The site on this target, a nuclear transport factor 2 family protein from Pseudomonadota, poses a mixed chemical problem. It combines helices and strands, and its aromatic and aliphatic side chains lie among polar and charged groups. A binder has to cover nonpolar surface without depriving those groups of hydrogen-bonding partners. All structures and binding effects described here come from computer modelling, not from measurement.

Target sequence: METEVRRSVQGQSWTDAFTKNAAAAFEAALAPDVRFIASALVRPIVGRDLVKAVMAGASAGYEHLVFTDQAKTDGRAWLEWEARTYSGLELSGVTVLTMNEKGEIAELSIHHRPLPMLLKFSAELGDRLIGKVDRSYFYQPNDSAPVATDARKGA

Starting minibinder, 78 residues: QSKSIEFPITLPDGEKIKVRMYREDGKLKLTFSTENEFSKKVKEIFESGKEPTEEEEEVLDEFMDLIKPYLSAIAAFY

Folding the sequences together gives this model.
Amino acid sequence: METEVRRSVQGQSWTDAFTKNAAAAFEAALAPDVRFIASALVRPIVGRDLVKAVMAGASAGYEHLVFTDQAKTDGRAWLEWEARTYSGLELSGVTVLTMNEKGEIAELSIHHRPLPMLLKFSAELGDRLIGKVDRSYFYQPNDSAPVATDARKGA
Amino acid sequence: QSKSIEFPITLPDGEKIKVRMYREDGKLKLTFSTENEFSKKVKEIFESGKEPTEEEEEVLDEFMDLIKPYLSAIAAFY
């Protein structure tokens, strides 16, 4: 409600109230069974709590995030962006928000590039979220590496 | 540690301006690529410790509408 946003500004600095209200607005905007699909995730996650945890983990890694363009239709938004992490990774991607009939975010998807940065980002995120999100949702380095079947002497 | 987010907004007259949010000395700061009457008012309200007037509340509502596509990133950012 607009009244809650304005009341939270009272008695605090505007910057603190703005940040708290943006976080509350994001949480309230998620459908309870929101589905999150991402190139950094091995499989989808479902539910407000898991989505909040993964997004907070991603945010903890980003030093700079720049939105470069957007597009909208009824019930869907596409946000193009570029980012650099504290670990020195440089990524770009697109975030897609799909709304339900109540205007809540029912589906959130994030598509990262380039592949080498995405794999490192996913691995770092998975390590950061140990104890909060099952590690198997994220890229595991050296997973599924091909096994050499033809090692020859002096071949 | 430095941390920043940038995003474009399109004003009702079609002018595109960039908003940059960053931390300096633990405080969230806000800058605009172009200083006009709207961006100056938003910045003044952002830096004020006073209860917003009715006119200032309308400016804040407009700003929140313009940044609405980015709220998930802003929230996750902080």
């Amino acid at each position: 409600m607009e009244t809650e946003v304005r009341r939270s500004v009272q008695g605090q600095s505007w910057t603190d109230a703005f940040t708290k209200n943006a976080a509350a607005a994001f949480e309230a905007a998620l459908a309870p069974d929101v589905r999150f699909i991402a190139s950094a995730l091995v499989r989808p996650i479902v539910g407000r709590d898991l989505v909040k945890a993964v997004m907070a983990g991603a945010s903890a890694g980003y030093e700079h995030l720049v939105f470069t363009d957007q597009a909208k239709t009824d019930g869907r938004a596409w946000l193009e962006w570029e980012a650099r992490t504290y670990s020195g990774l440089e990524l770009s991607g697109v975030t897609v928000l799909t709304m339900n009939e109540k205007g809540e975010i029912a589906e959130l998807s994030i598509h990262h590039r380039p592949l080498p940065m995405l794999l490192k980002f996913s691995a770092e995120l998975g390590d950061r979220l140990i104890g909060k999100v099952d590690r198997s949702y994220f890229y595991q380095p050296n997973d599924s590496a091909p096994v050499a079947t033809d090692a020859r002497k002096g071949a | 540690q430095s941390k920043s987010i940038e995003f474009p907004i399109t004003l009702p007259d079609g002018e595109k301006i960039k908003v940059r949010m960053y931390r300096e000395d633990g405080k969230l700061k806000l800058t605009f690529s172009t200083e006009n009457e709207f961006s100056k008012k938003v910045k003044e309200i952002f830096e004020s410790g006073k209860e917003p007037t009715e006119e200032e509340e309308e400016v804040l509502d407009e700003f929140m509408d313009l940044i609405k596509p980015y709220l998930s990133a802003i929230a996750a950012f902080y």

In the starting model, the binder's first strand pairs with the target's E63–F67 strand. The binder's second helix runs past target F18, A22, F26, F67 and L79, while its first helix reaches target W14 and F18. Each variant is made from, and compared with, the best design so far, called the incumbent. Swaps always refer to binder residues.

The predicted effect of S48→A + Y70→K + F77→M is negative. In the second helix, K70 hydrogen-bonds to target Q70 but gives up the tyrosine's packing against target F67 and L79. In the tail, M77 trades a backbone hydrogen bond to target S59 for contact with target L65, F67 and W81. Position 48 has no lasting contact in either form. The binder also shifts and loses packing elsewhere, so the cause is hard to localize.

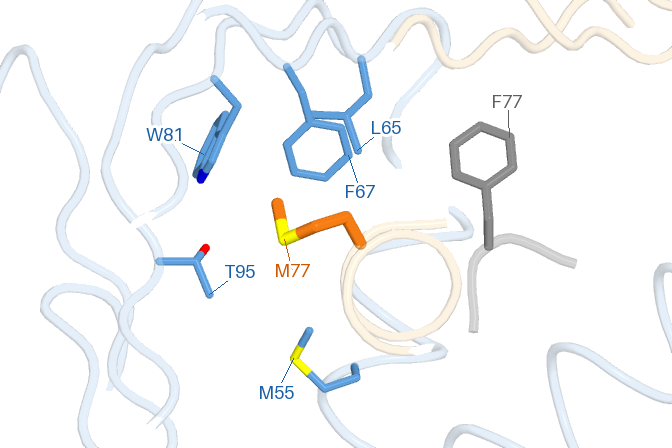
F77→M near target L65, F67 and W81, with the old binder laid onto the new pose; old side chains are gray, new ones orange and target residues blue. The close-ups each come from a single predicted structure, whose polar contacts are dashed; some don't hold up in repeat predictions, and the text doesn't count them.

F7→Q + P8→L brings a large predicted loss. Both original residues, in the first strand, rest on target F67. Q7 still does, though with a polar amide in place of a ring, while L8 leaves F67 and only grazes target Q70. Poorer cover of F67 is a plausible cause, as is losing proline's backbone constraint.

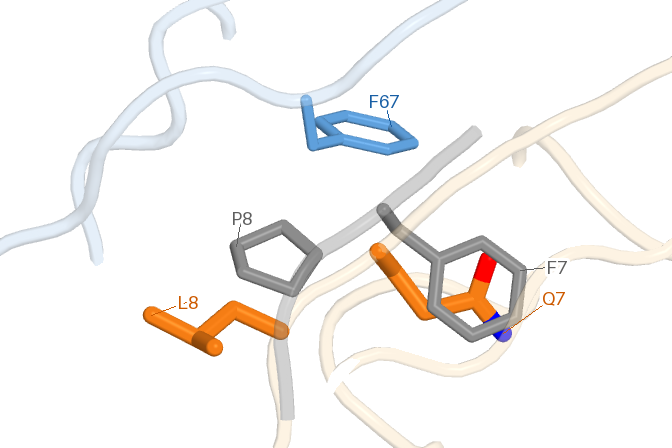
F7→Q and P8→L beside target F67.

Computed binding goes down with F7→Y + F46→M + A75→D. Y7 keeps its contact with target F67. In the first helix, F46 spanned target W14 and F18, whereas M46 reaches only W14. D75 remains against target A23, placing a carboxylate beside a methyl group that cannot compensate for displaced water. Either of the latter swaps could be responsible.

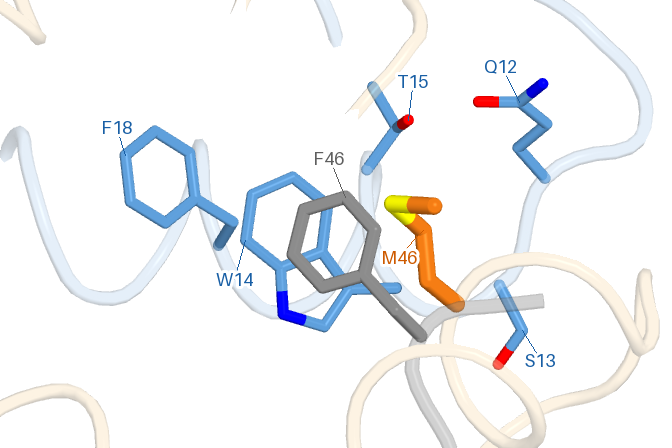
F46→M near target W14, T15 and F18.

I5→M + I74→A is predicted to be neutral. The strand residue M5 retains target F67 but lets go of target L65. In the second helix, A74 meets target F67, where isoleucine had only brushed target F18 and A22. Binder F77 now covers L65, so the contacts may simply have been redistributed, and the starting design remains the incumbent.

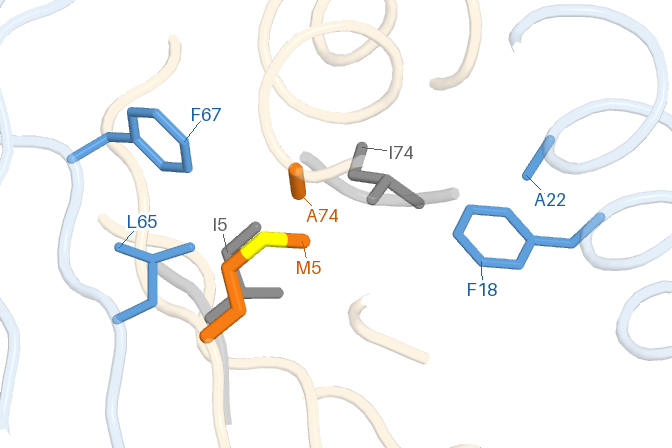
I5→M and I74→A among target F18, A22, L65 and F67.

F7→Y + L28→Y + L60→P + A75→F is predicted to destabilize the complex. Y7 stays on target F67 and P60 on target W14. Y28, in the third strand, adds target T19 to its T15 contact, and F75 spreads from target A23 onto A22 and F26. Despite this extra packing, the pose moves and binder S2 loses its hydrogen bonds to target E63 and Y86. Proline, which lacks a backbone NH, may also strain the second helix.

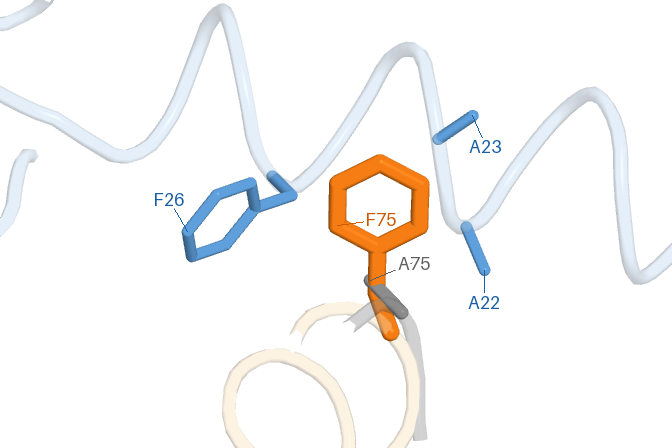
A75→F against target A22, A23 and F26.

K3→N + S4→L + S72→Y yields a predicted gain and becomes the incumbent. In the second helix, S72 touched only target F26. Y72 also reaches target M55, F67 and T95 and hydrogen-bonds to T95, a good chemical match for a nonpolar cluster containing a hydroxyl. L4 preserves the strand pairing and packs against target H64 instead of hydrogen-bonding to it. In the N-terminal loop, N3 keeps the bond to the target Y62 backbone and exchanges target S59 for Y86. The tyrosine makes the largest structural difference, although its contribution is not isolated.

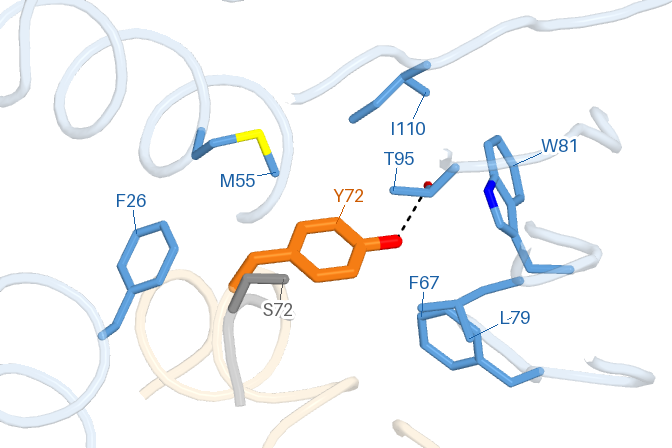
S72→Y among target F26, M55, F67 and T95.

N3→D + L60→N is predicted to be deleterious. D3 keeps the hydrogen bond to target Y86, but moves its backbone bonding from target Y62 to E63 and brings a negative charge close to that glutamate. Repulsion is a reasonable explanation. Position 60 has no persistent target contact before or after, though asparagine's low helix propensity could matter.

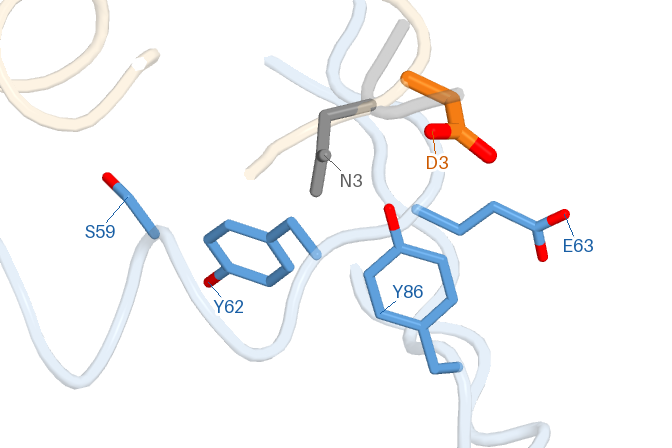
N3→D near target Y62, E63 and Y86.

With F46→Y + Y78→Q, computed binding is essentially unchanged, and the incumbent stays. Y46 spans target W14 and F18 as phenylalanine did, which suggests there is room for a hydroxyl. The terminal Y78 was only skimming target T19, so little is forfeited when Q78 makes no stable contact.

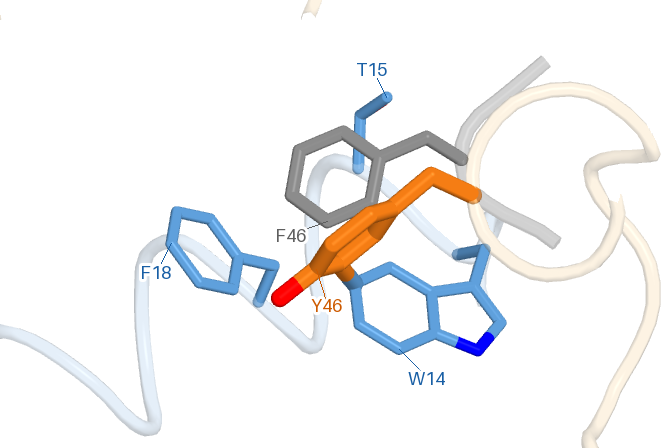
F46→Y beside target W14, T15 and F18.

Computed binding goes up with N3→K + A76→Y, and both swaps are carried forward. Just beyond the second helix, A76 touched only target M55. Y76 lies across target F26, K52, M55 and A56 and hydrogen-bonds to target E27, again pairing a ring with nonpolar surface and a hydroxyl with a polar partner. The restored K3 gives up the bond to target Y86 and binds the backbone of target S59 and Y62, as expected of an ammonium group near carbonyls. Both swaps may contribute.

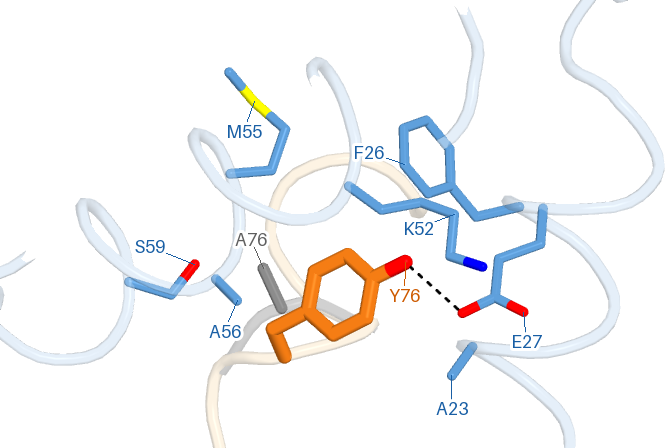
A76→Y among target F26, E27, K52, M55 and A56.

S2→N + L60→W + L71→N + Y78→F is predicted to stabilize the complex, making this variant the incumbent. Leucine 60 of the binder was on target W14, and the larger W60 covers F18 as well. F78 settles on target T19, which the tyrosine hardly reached. N71 loosens the contact with target A22, but binder I74 takes it up, and binder Y72 gains target L79. Position 2 stays marginal to target E63 and H64. Broader nonpolar packing probably accounts for the result.

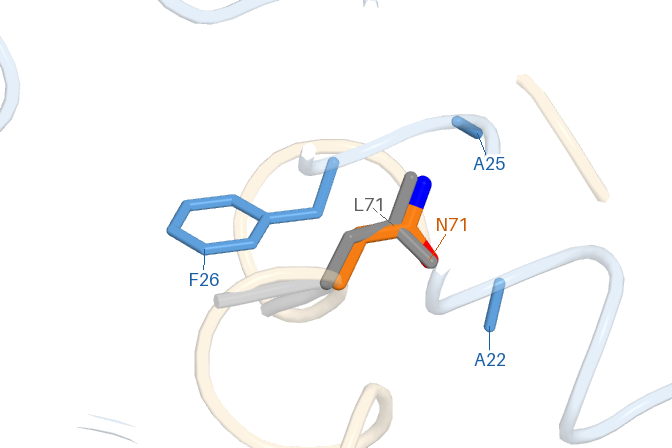
L71→N near target A22, A25 and F26.

For I5→M + Y72→I + Y76→G, the predicted effect is negative. I72 retains target F26 and M55 and finds L108, but loses F67, L79 and the hydrogen bond to T95. G76 has no side chain to replace the packing or the bond to target E27, and M5 again releases target L65. Since an earlier variant with M5 was neutral, removal of the tyrosines is the likelier cause.

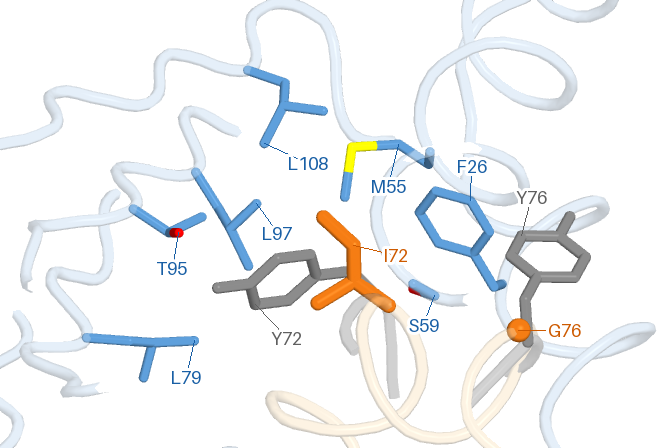
Y72→I and Y76→G near target F26, M55, S59, T95 and L108.

E6→I + P8→I + Y70→H + Y72→L is predicted to be strongly deleterious. I6 keeps the backbone pairing with target L65 and F67, which does not directly involve its side chain. I8 moves from target F67 to T68. H70 holds target F67 and the hydrogen bond to Q70 but loses L79, and L72 is left with target F26 alone. The damage is probably cumulative, with F67 and L79 each losing cover from several directions.

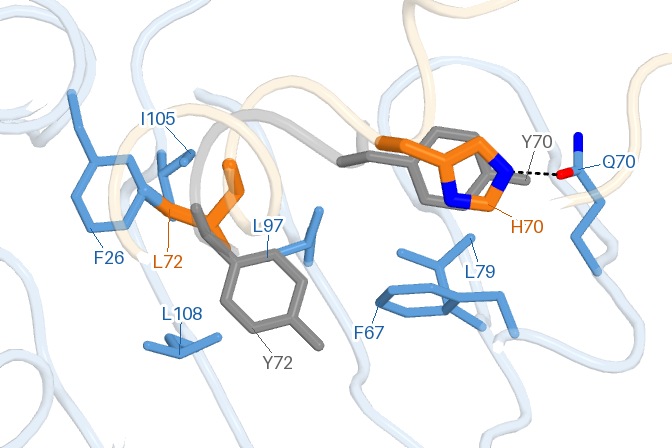
Y72→L and Y70→H near target F26, F67, Q70 and L79.

A predicted loss follows L4→N + G26→A + E51→R + F77→D. N4 keeps the strand pairing and adds a hydrogen bond to target H64. The loop residue A26 loses a faint contact with target Q12, and R51, in another loop, draws away from target W14. F77 had been resting on target Y62 and L65, which D77 fails to cover. This nonpolar patch appears ill suited to a short, charged side chain.

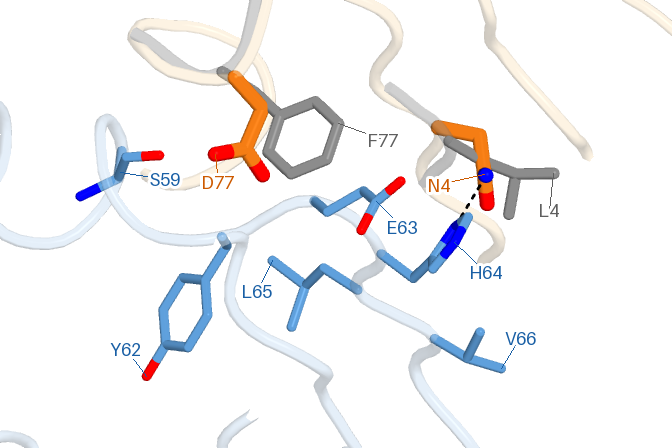
L4→N and F77→D along target Y62, E63, H64 and L65.

L28→I + I67→V makes no clear difference to computed binding and is not retained. I28 moves from target F18 to T19, and the shorter V67, in the second helix, scarcely reaches F18. These contacts seem dispensable, perhaps because other binder residues also surround that ring.

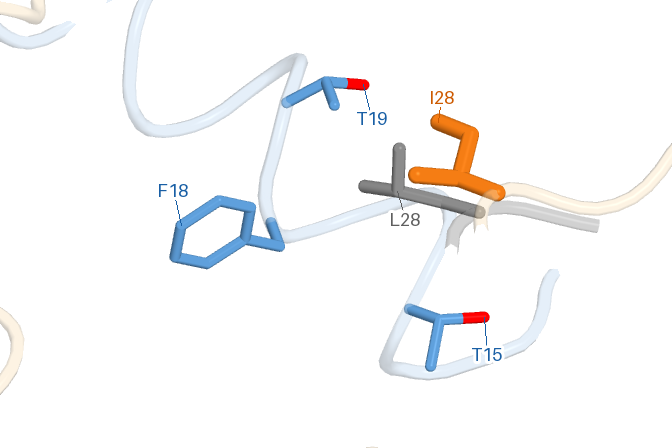
L28→I near target T15, F18 and T19.

L28→E + F77→R + F78→L lowers computed binding. E28 leaves target F18 for W14 and T15, with a backbone hydrogen bond to W14. R77 keeps target L65 and forms hydrogen bonds with target S59 and E63, but loses the packing on Y62. L78 largely slips off target T19. The new polar bonds apparently do not repay the lost nonpolar contact.

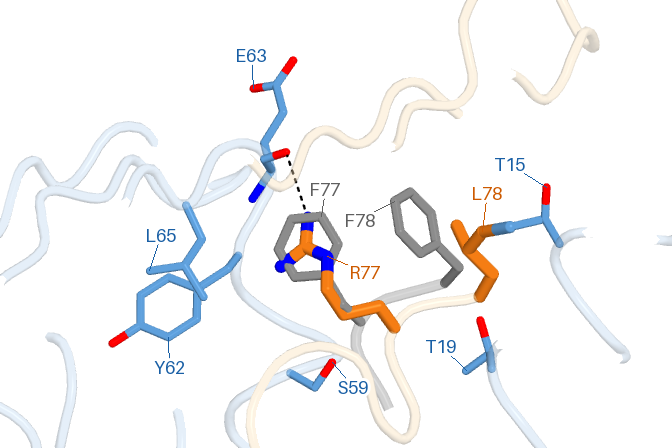
F77→R and F78→L near target T19, S59, Y62, E63 and L65.

K3→M + I5→V + Y72→F is predicted to destabilize the complex substantially. M3 cannot donate lysine's hydrogen bonds to the target S59 and Y62 backbone, and the shorter V5 hardly reaches target L65 and F67. F72 keeps target F26, M55, F67 and L79 but loses T95, having no hydroxyl to offer. The ring alone may be insufficient, although either accompanying swap could carry much of the penalty.

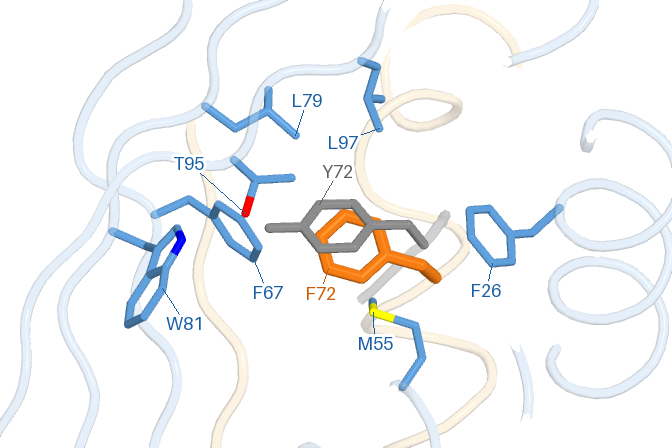
Y72→F among target F26, M55, F67, L79 and T95.

K3→F + P52→A also gives a predicted loss. Like methionine, F3 forfeits the backbone hydrogen bonds and makes only glancing contact with target E63 and Y86, which supports a role for a donor here. The loop residue A52 stays on target W14, but binder E51 loses W14 and binder F46 loses target F18, so local rearrangement may contribute.

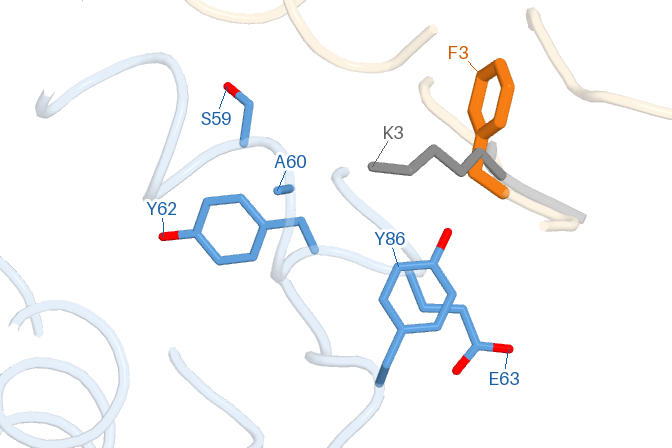
K3→F near target S59, Y62, E63 and Y86.

The predicted effect of N2→D + E51→Q + Y76→F + F77→Y is negligible, leaving the incumbent in place. D2 hydrogen-bonds to target Y86 but approaches the like charge of target E63. Q51 stays on target W14 and adds a bond to target Q10. F76 keeps most of the ring's packing without the bond to target E27, while Y77 retains target Y62 and L65 and hydrogen-bonds to the L65 backbone. Either the hydroxyl at 76 matters little or the new bonds offset its removal.

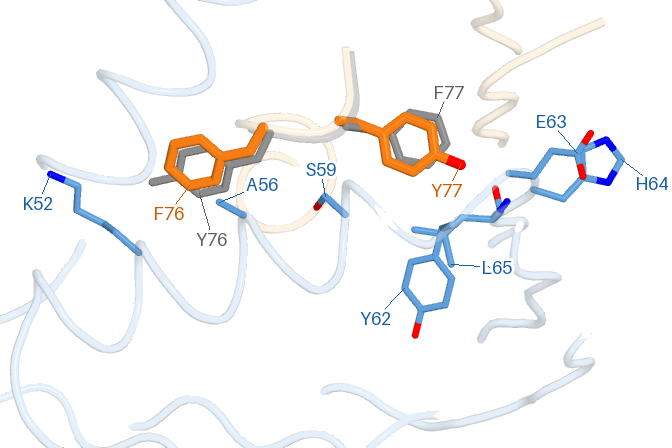
Y76→F and F77→Y near target K52, A56, S59, Y62 and L65.

The best design overall carries S2→N + S4→L + L60→W + L71→N + S72→Y + A76→Y + Y78→F, with lysine restored at position 3. Its predicted gain over the start is large, and its interface is modelled with confidence. That interface also includes salt bridges from binder K16 to target D69 and from binder R23 to target D16.

Final sequence: QNKLIEFPITLPDGEKIKVRMYREDGKLKLTFSTENEFSKKVKEIFESGKEPTEEEEEVWDEFMDLIKPYNYAIAYFF

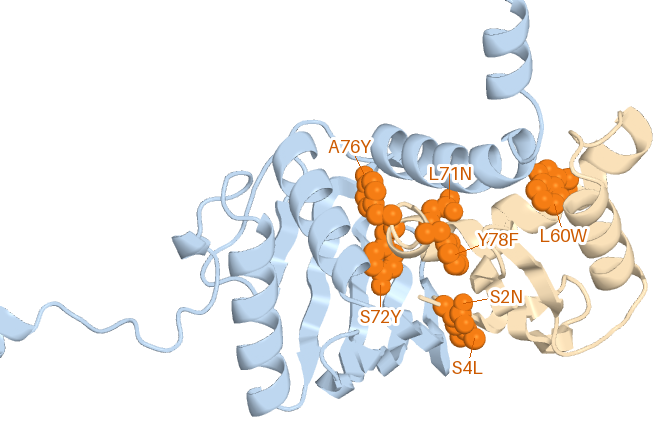
The final complex, with the target pale blue, the binder pale orange and side chains that differ from the start shown as orange spheres.

The predictions favor a binder that pairs a strand with target E63–F67 and covers the neighbouring nonpolar surface, though every position was tested alongside other swaps. Binder I5, F7, P8 and Y70 enclose target F67, and both variants that replace P8 show large predicted losses. Binder position 72 is best served by tyrosine, which packs among target F26, M55, F67 and L79 and bonds to T95. Aromatic rings, with or without a hydroxyl, suit binder position 76 over target F26, M55 and A56, position 77 over target Y62 and L65, and position 46 over target W14 and F18, which binder W60 also covers. Binder position 3 favors a hydrogen-bond donor, lysine or asparagine, for the backbone around target Y62. The changes to avoid are acidic or nonpolar residues at binder position 3, charges at 75 or 77, smaller side chains at 72 or 76, and proline within the second helix at 60.